A surface of greasy side chains interleaved with charges, amides and exposed backbone asks a binder to bury hydrocarbon without stranding polar groups. That was the problem posed to an 83-residue helical minibinder by a site, largely strands and loops, on a DUF424 family protein from a Candidatus Aenigmatarchaeota archaeon.

Target sequence: MFVFKIYEQCNDVLLAIADSDIIGKTFEEGELSLAIDRAFYCGEKCSESDVAELIESATIVNASGNRIVSLLVERGFVDNKCVLKIGGLKHAQIVKIP

Starting binder: RKISAYELLIILTEFWVLIMDNDPDLAKLIKKIMAEVNERLKNGDKNVSPKGIDDLDISEEEFEELMREAERAKERFEAELRQ

Structure prediction before any mutation:
């Protein structure tokens, strides 16, 4: 299961989406640290079937978690070369230019 | 200093959310920076310096100030979560 929040400003739609089971955890590798903040990611729940529509409607995507990131790569939304791995966590961002 | 493109994107995305309602011009600048960094990642450039942001009309000093503002905004947000 995934959790997500949507942030809208003018013509931009930011989707913050994460695997539900990592909310509240912090992942570190060297000096890089990524906290999976509940306030940033945890709004509504969705399933794998909802993800494509959410991604297609968003102009910016912030995705954290092995499940969500693997799905984005599998579906061709993000290039595997752009996937960050930190402390066993996968993270990816998508920025669409109008 | 050098910053990884991944770390920069994480910081900028959270900053965008924190200021989007209050400063739409800054939000547009942040999105342009995020797009440039993402393009560099696609081309294999995993490190970003202020001098490498050629497509944006922004000085090194302005870029570094933006990063400091982003860090302060994140610290305030995290402090509010502890309340």

All structures and binding outcomes here were computed, and none was measured. Each mutant was made from, and compared with, the baseline, meaning the best binder so far.

## Mutant 1: positions 6, 9, 10 and 24

Phenylalanine in place of both Tyr6 and Leu9, valine in place of Ile10 and isoleucine in place of Pro24 left predicted binding about the same. Hydrogen bonds to target Lys81 and Gln93 disappeared, perhaps offset by new packing around target Leu34 and Ile86. None of the mutations was kept.

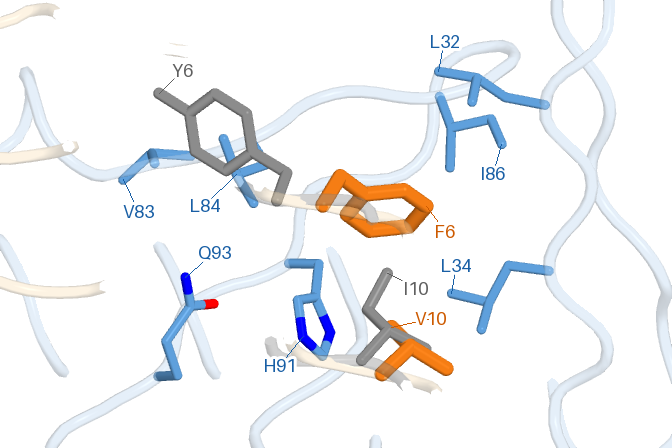
Phenylalanine in place of Tyr6 and valine in place of Ile10 near target Leu34, Leu84 and His91, with old side chains gray, new ones orange and target residues blue. Dashes in these pictures mark polar contacts in a single prediction; the discussion ignores those that don't recur across predictions.

## Mutant 2: position 20

With arginine in place of Met20, the binder was predicted to bind better. Arginine lay against target Tyr7 and Gln9, as methionine had, and added a hydrogen bond to the backbone of target Glu8. A long stem with a donor at its tip probably suited this partly polar patch. This became the baseline.

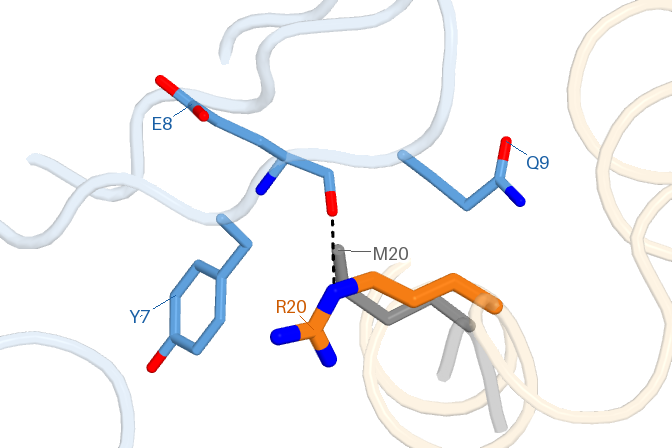
Arginine in place of Met20 beside target Tyr7, Glu8 and Gln9.

## Mutant 3: positions 6 and 14

Tryptophan in place of Tyr6 and aspartate in place of Glu14 made little difference in silico and were dropped. The larger ring reached target Cys82, Val83 and His91, but the shorter acid nearly let go of target Phe40, so gains and losses may have cancelled.

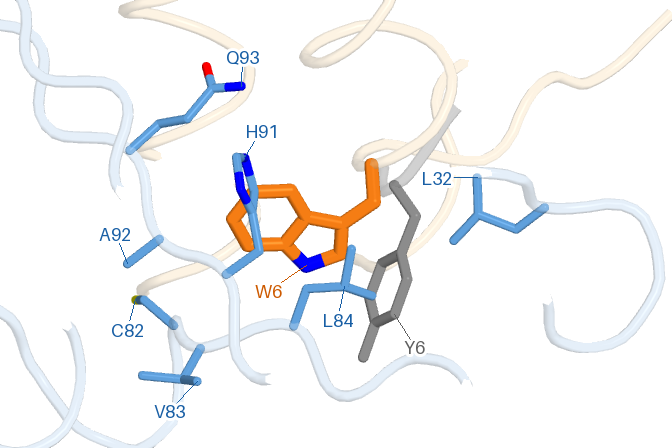
Tryptophan in place of Tyr6 near target Cys82, Leu84 and His91.

## Mutant 4: positions 4, 10, 17 and 31

Asparagine in place of both Ser4 and Ile10, alanine in place of Val17 and arginine in place of Lys31 were together favored by the calculation. Binder Asn4 settled against target Leu32, and Asn10 added a hydrogen bond to target Asn62, pairing amide with amide. Alanine lost target Leu14 but retained Tyr7 and Phe40. Arginine preserved lysine's salt bridge to target Asp12 and hydrogen bond to the target's Lys96 backbone. No single mutation could be credited, and all four were carried forward.

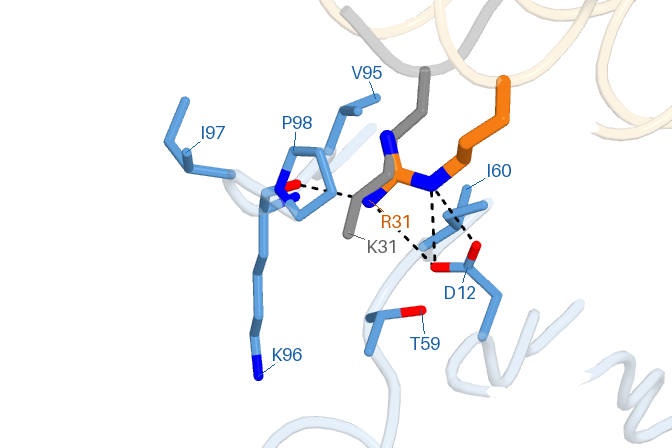
Arginine in place of Lys31 near target Asp12, Ile60, Lys96 and Pro98.

## Mutant 5: positions 7 and 16

Predicted binding was weaker with asparagine in place of Glu7 and leucine in place of Trp16. Tryptophan had spread across target Tyr7, Glu8, Gln9, Asp12 and Leu14, whereas leucine's side chain covered only Asp12. Asparagine lost glutamate's hydrogen bond to the target's Ser33 backbone. Removing the broad ring was a plausible cause, though not isolated. The baseline stood.

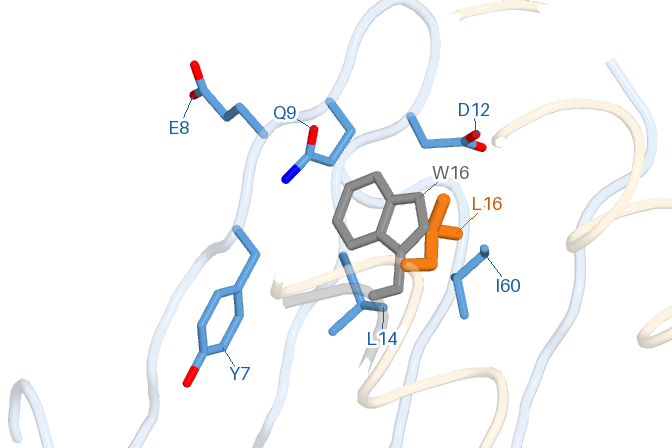
Leucine in place of Trp16 near target Tyr7, Gln9, Asp12 and Leu14.

## Mutant 6: position 7

Leucine in place of Glu7 roughly matched the baseline in silico and was not adopted. It traded the hydrogen bond to target Ser33 for nonpolar contact with target Leu34, suggesting that this bond was replaceable.

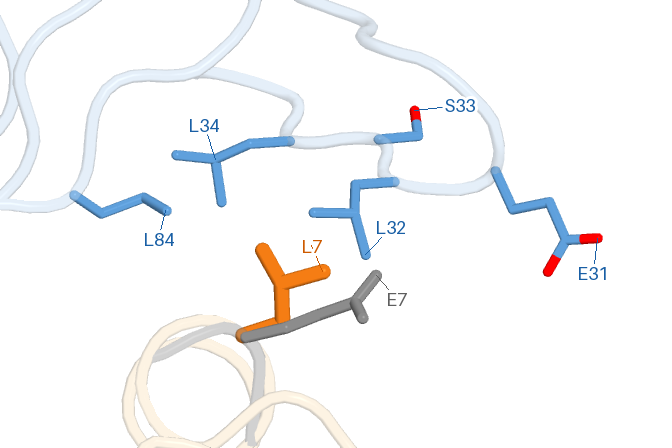
Leucine in place of Glu7 beside target Leu32, Ser33 and Leu34.

## Mutant 7: position 77

Glutamine in place of Phe77, on the third helix, outperformed the baseline in silico and was kept. Phenylalanine had rested on target Ala39, while glutamine only grazed it and target Asp37. Binder Leu81 also loosened from that alanine. The contacts did not explain the gain.

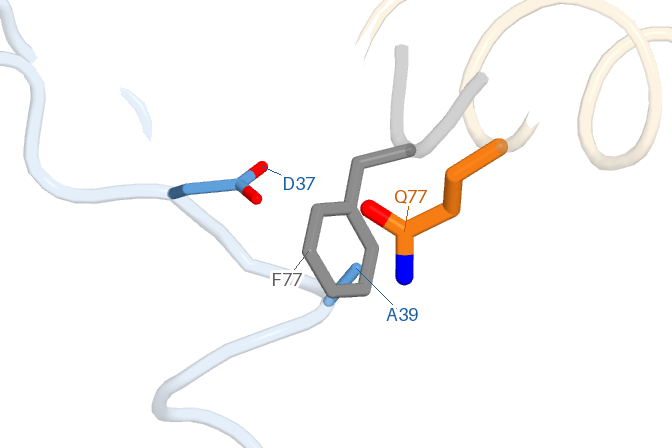
Glutamine in place of Phe77 near target Asp37 and Ala39.

## Mutant 8: positions 6, 17, 31 and 38

Tryptophan in place of Tyr6, glutamine in place of Ala17, phenylalanine in place of Arg31 and serine in place of Asn38 were strongly disfavored by the calculation and discarded. The binder could not be placed reliably, leaving its new contacts unknown. Phenylalanine cannot form the salt bridge to target Asp12, but any of the four might have contributed.

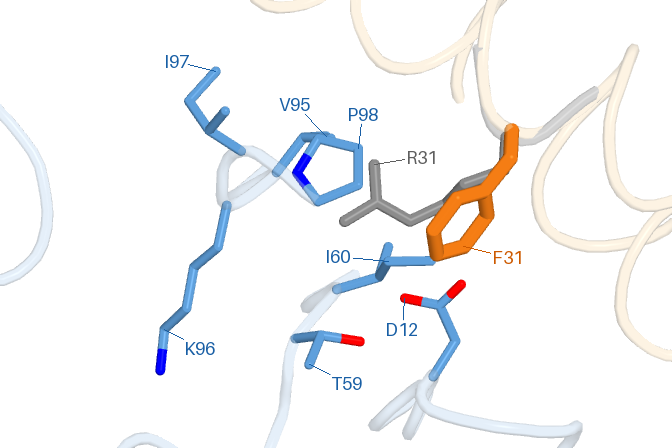
Phenylalanine in place of Arg31 near target Asp12 and Ile60, with the mutant overlaid on the baseline's pose.

## Mutant 9: position 7

With proline in place of Glu7, the design was predicted to bind worse. The hydrogen bond to target Ser33 vanished and, unlike leucine, proline scarcely reached target Leu32. Lacking a backbone NH, it may also have disturbed the first helix. Glutamate stayed.

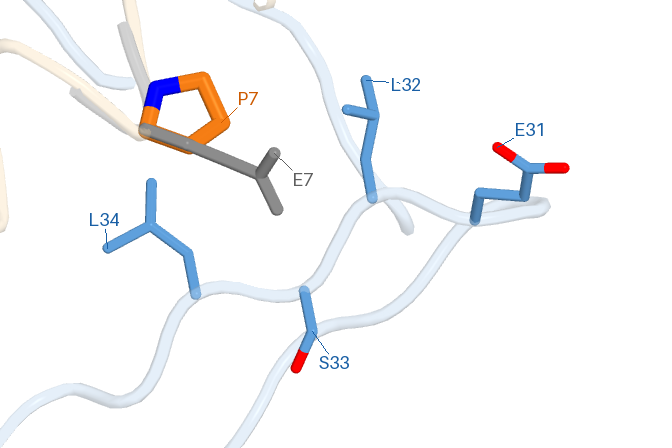
Proline in place of Glu7 beside target Leu32 and Ser33.

## Mutant 10: positions 7, 13, 17 and 81

Phenylalanine in place of Glu7, tyrosine in place of Thr13, tryptophan in place of Ala17 and isoleucine in place of Leu81 made predicted binding far weaker. No trustworthy pose emerged. Three new rings may have overcrowded the first helix's binding face, particularly where alanine had sat against target Tyr7 and Phe40. Nothing was retained.

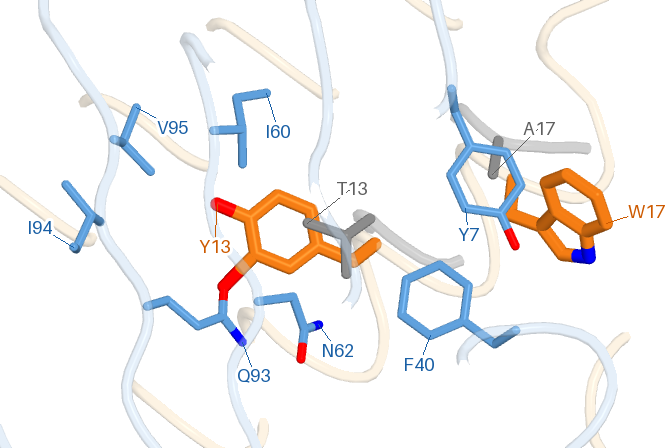
Tyrosine in place of Thr13 and tryptophan in place of Ala17 near target Tyr7, Phe40 and Asn62.

## Mutant 11: position 21

The calculation was essentially indifferent to asparagine in place of Asp21. Both residues merely brushed target Glu8 and Gln9, so the charge apparently mattered little. Aspartate remained.

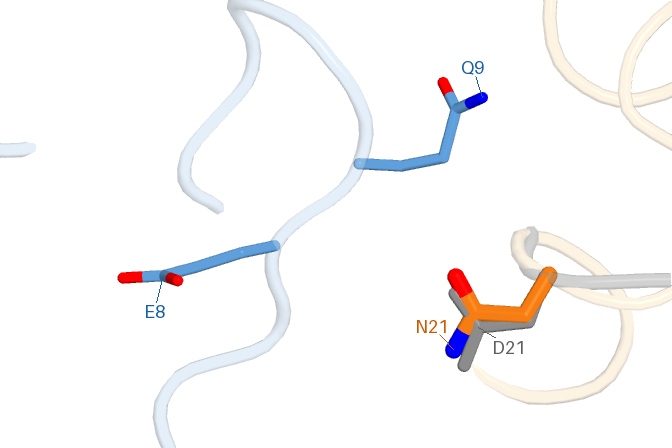
Asparagine in place of Asp21 near target Glu8 and Gln9.

## Mutant 12: positions 7 and 35

Proline in place of Glu7, combined with isoleucine in place of Ala35, underperformed in silico and was set aside. Proline again gave up the hydrogen bond to target Ser33 and most contact with target Leu32. Isoleucine, like alanine, only skimmed the target's C-terminal stretch, seemingly offering little compensation.

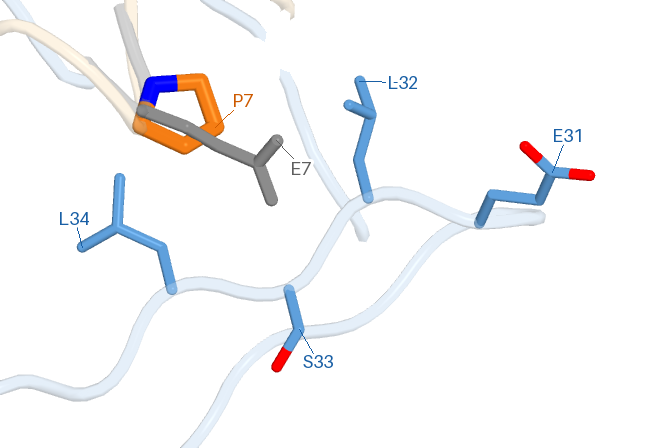
Proline in place of Glu7 near target Leu32, Ser33 and Leu34.

## Mutant 13: positions 6, 10, 17 and 46

A binder with phenylalanine in place of Tyr6, proline in place of Asn10, threonine in place of Ala17 and glutamine in place of Lys46 was predicted to bind far worse. Positions 6, 10 and 17 still touched the target, but hydrogen bonds to its Cys82 backbone and Asn62 were gone. Those losses, or strain from proline within a helix, could have been responsible. The baseline was unchanged.

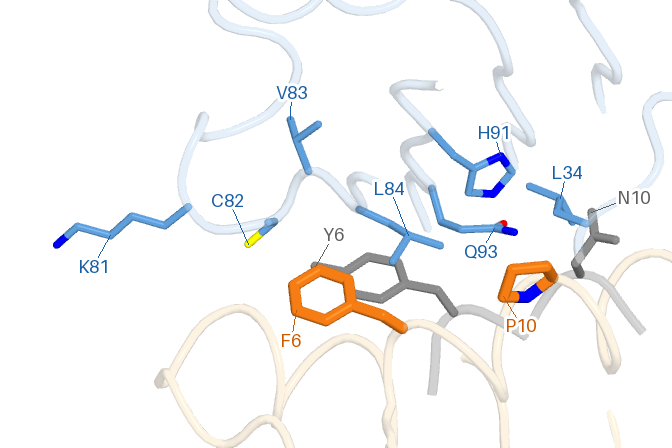
Phenylalanine in place of Tyr6 and proline in place of Asn10 near target Leu34, Cys82 and His91.

## Mutant 14: positions 13 and 31

Phenylalanine in place of Thr13 and alanine in place of Arg31 greatly underperformed in silico and were rejected. The ring packed more widely but lost threonine's hydrogen bond to target Asn62. Alanine surrendered the salt bridge to target Asp12 and the bond to target Lys96, probably a costly loss, although it was not tested alone.

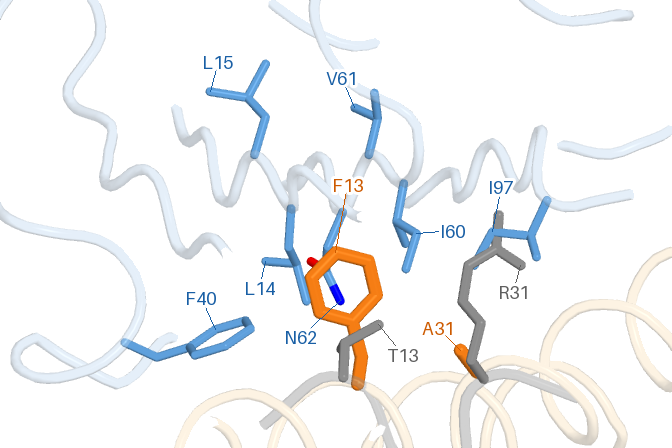
Phenylalanine in place of Thr13 and alanine in place of Arg31 near target Leu14, Phe40, Ile60 and Asn62.

## Mutant 15: positions 6 and 13

With histidine in place of Tyr6 and methionine in place of Thr13, predicted binding was stronger. Histidine maintained the hydrogen bond to target Cys82, and its backbone gained one to target Gln93. Methionine exchanged threonine's hydrogen bond for packing that extended beyond target Leu14 to Ile60, Asn62 and Gln93, perhaps because its flexible chain could follow the surface. Both entered the baseline, their separate contributions unknown.

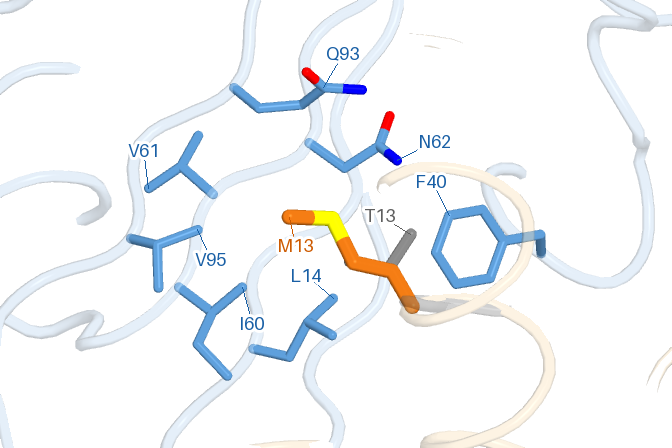
Methionine in place of Thr13 near target Leu14, Ile60, Asn62 and Gln93.

## Mutant 16: positions 17 and 31

Tryptophan in place of Ala17 and tyrosine in place of Arg31 were heavily disfavored by the calculation, which found no dependable pose. As in mutant 8, crowding near target Tyr7 and Phe40 and loss of the charge facing target Asp12 were both plausible causes. Neither mutation was kept.

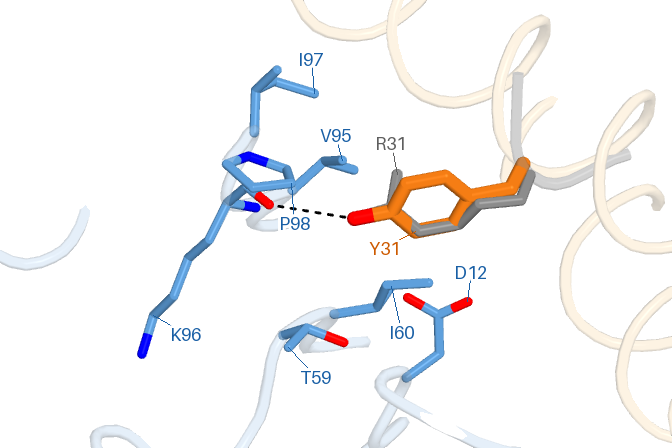
Tyrosine in place of Arg31 near target Asp12, Ile60 and Lys96.

## The resulting design

Mutant 15 was the overall best, with a confidently modelled interface and far stronger predicted binding than the start. It carried the new residues Asn4, His6, Asn10, Met13, Ala17, Arg20, Arg31 and Gln77.

Final binder: RKINAHELLNILMEFWALIRDNDPDLAKLIRKIMAEVNERLKNGDKNVSPKGIDDLDISEEEFEELMREAERAKERQEAELRQ

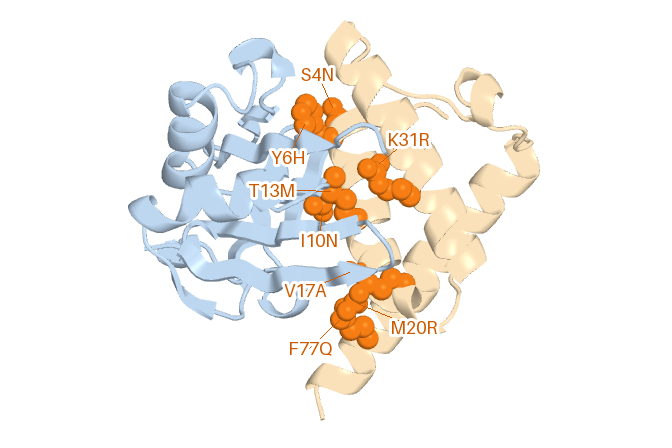
The whole final complex, with the target pale blue, the binder pale orange and side chains that differ from the start as orange spheres.

## What the target wants

The predictions favored an interface carried by two binder helices. On the first, they preferred a hydrogen-bonding ring at position 6 facing target Cys82, an amide at 10 for target Asn62, and a flexible hydrophobe at 13 over target Leu14 and Ile60. Around target Tyr7, they favored a broad aromatic at 16, a small residue at 17 and arginine at 20. On the second helix, the favored designs had a long cation at 31 for target Asp12, supported by binder Met34 on target Ile60 and binder Asn38 on target Val95. At peripheral position 77, glutamine was preferred to phenylalanine.

Only the gains at 20 and 77 were isolated, so the other preferences remained inferences. The calculation disfavored designs with proline at 7 or 10, leucine at 16, glutamine or tryptophan at 17, an aromatic at 13, or no positive charge at 31.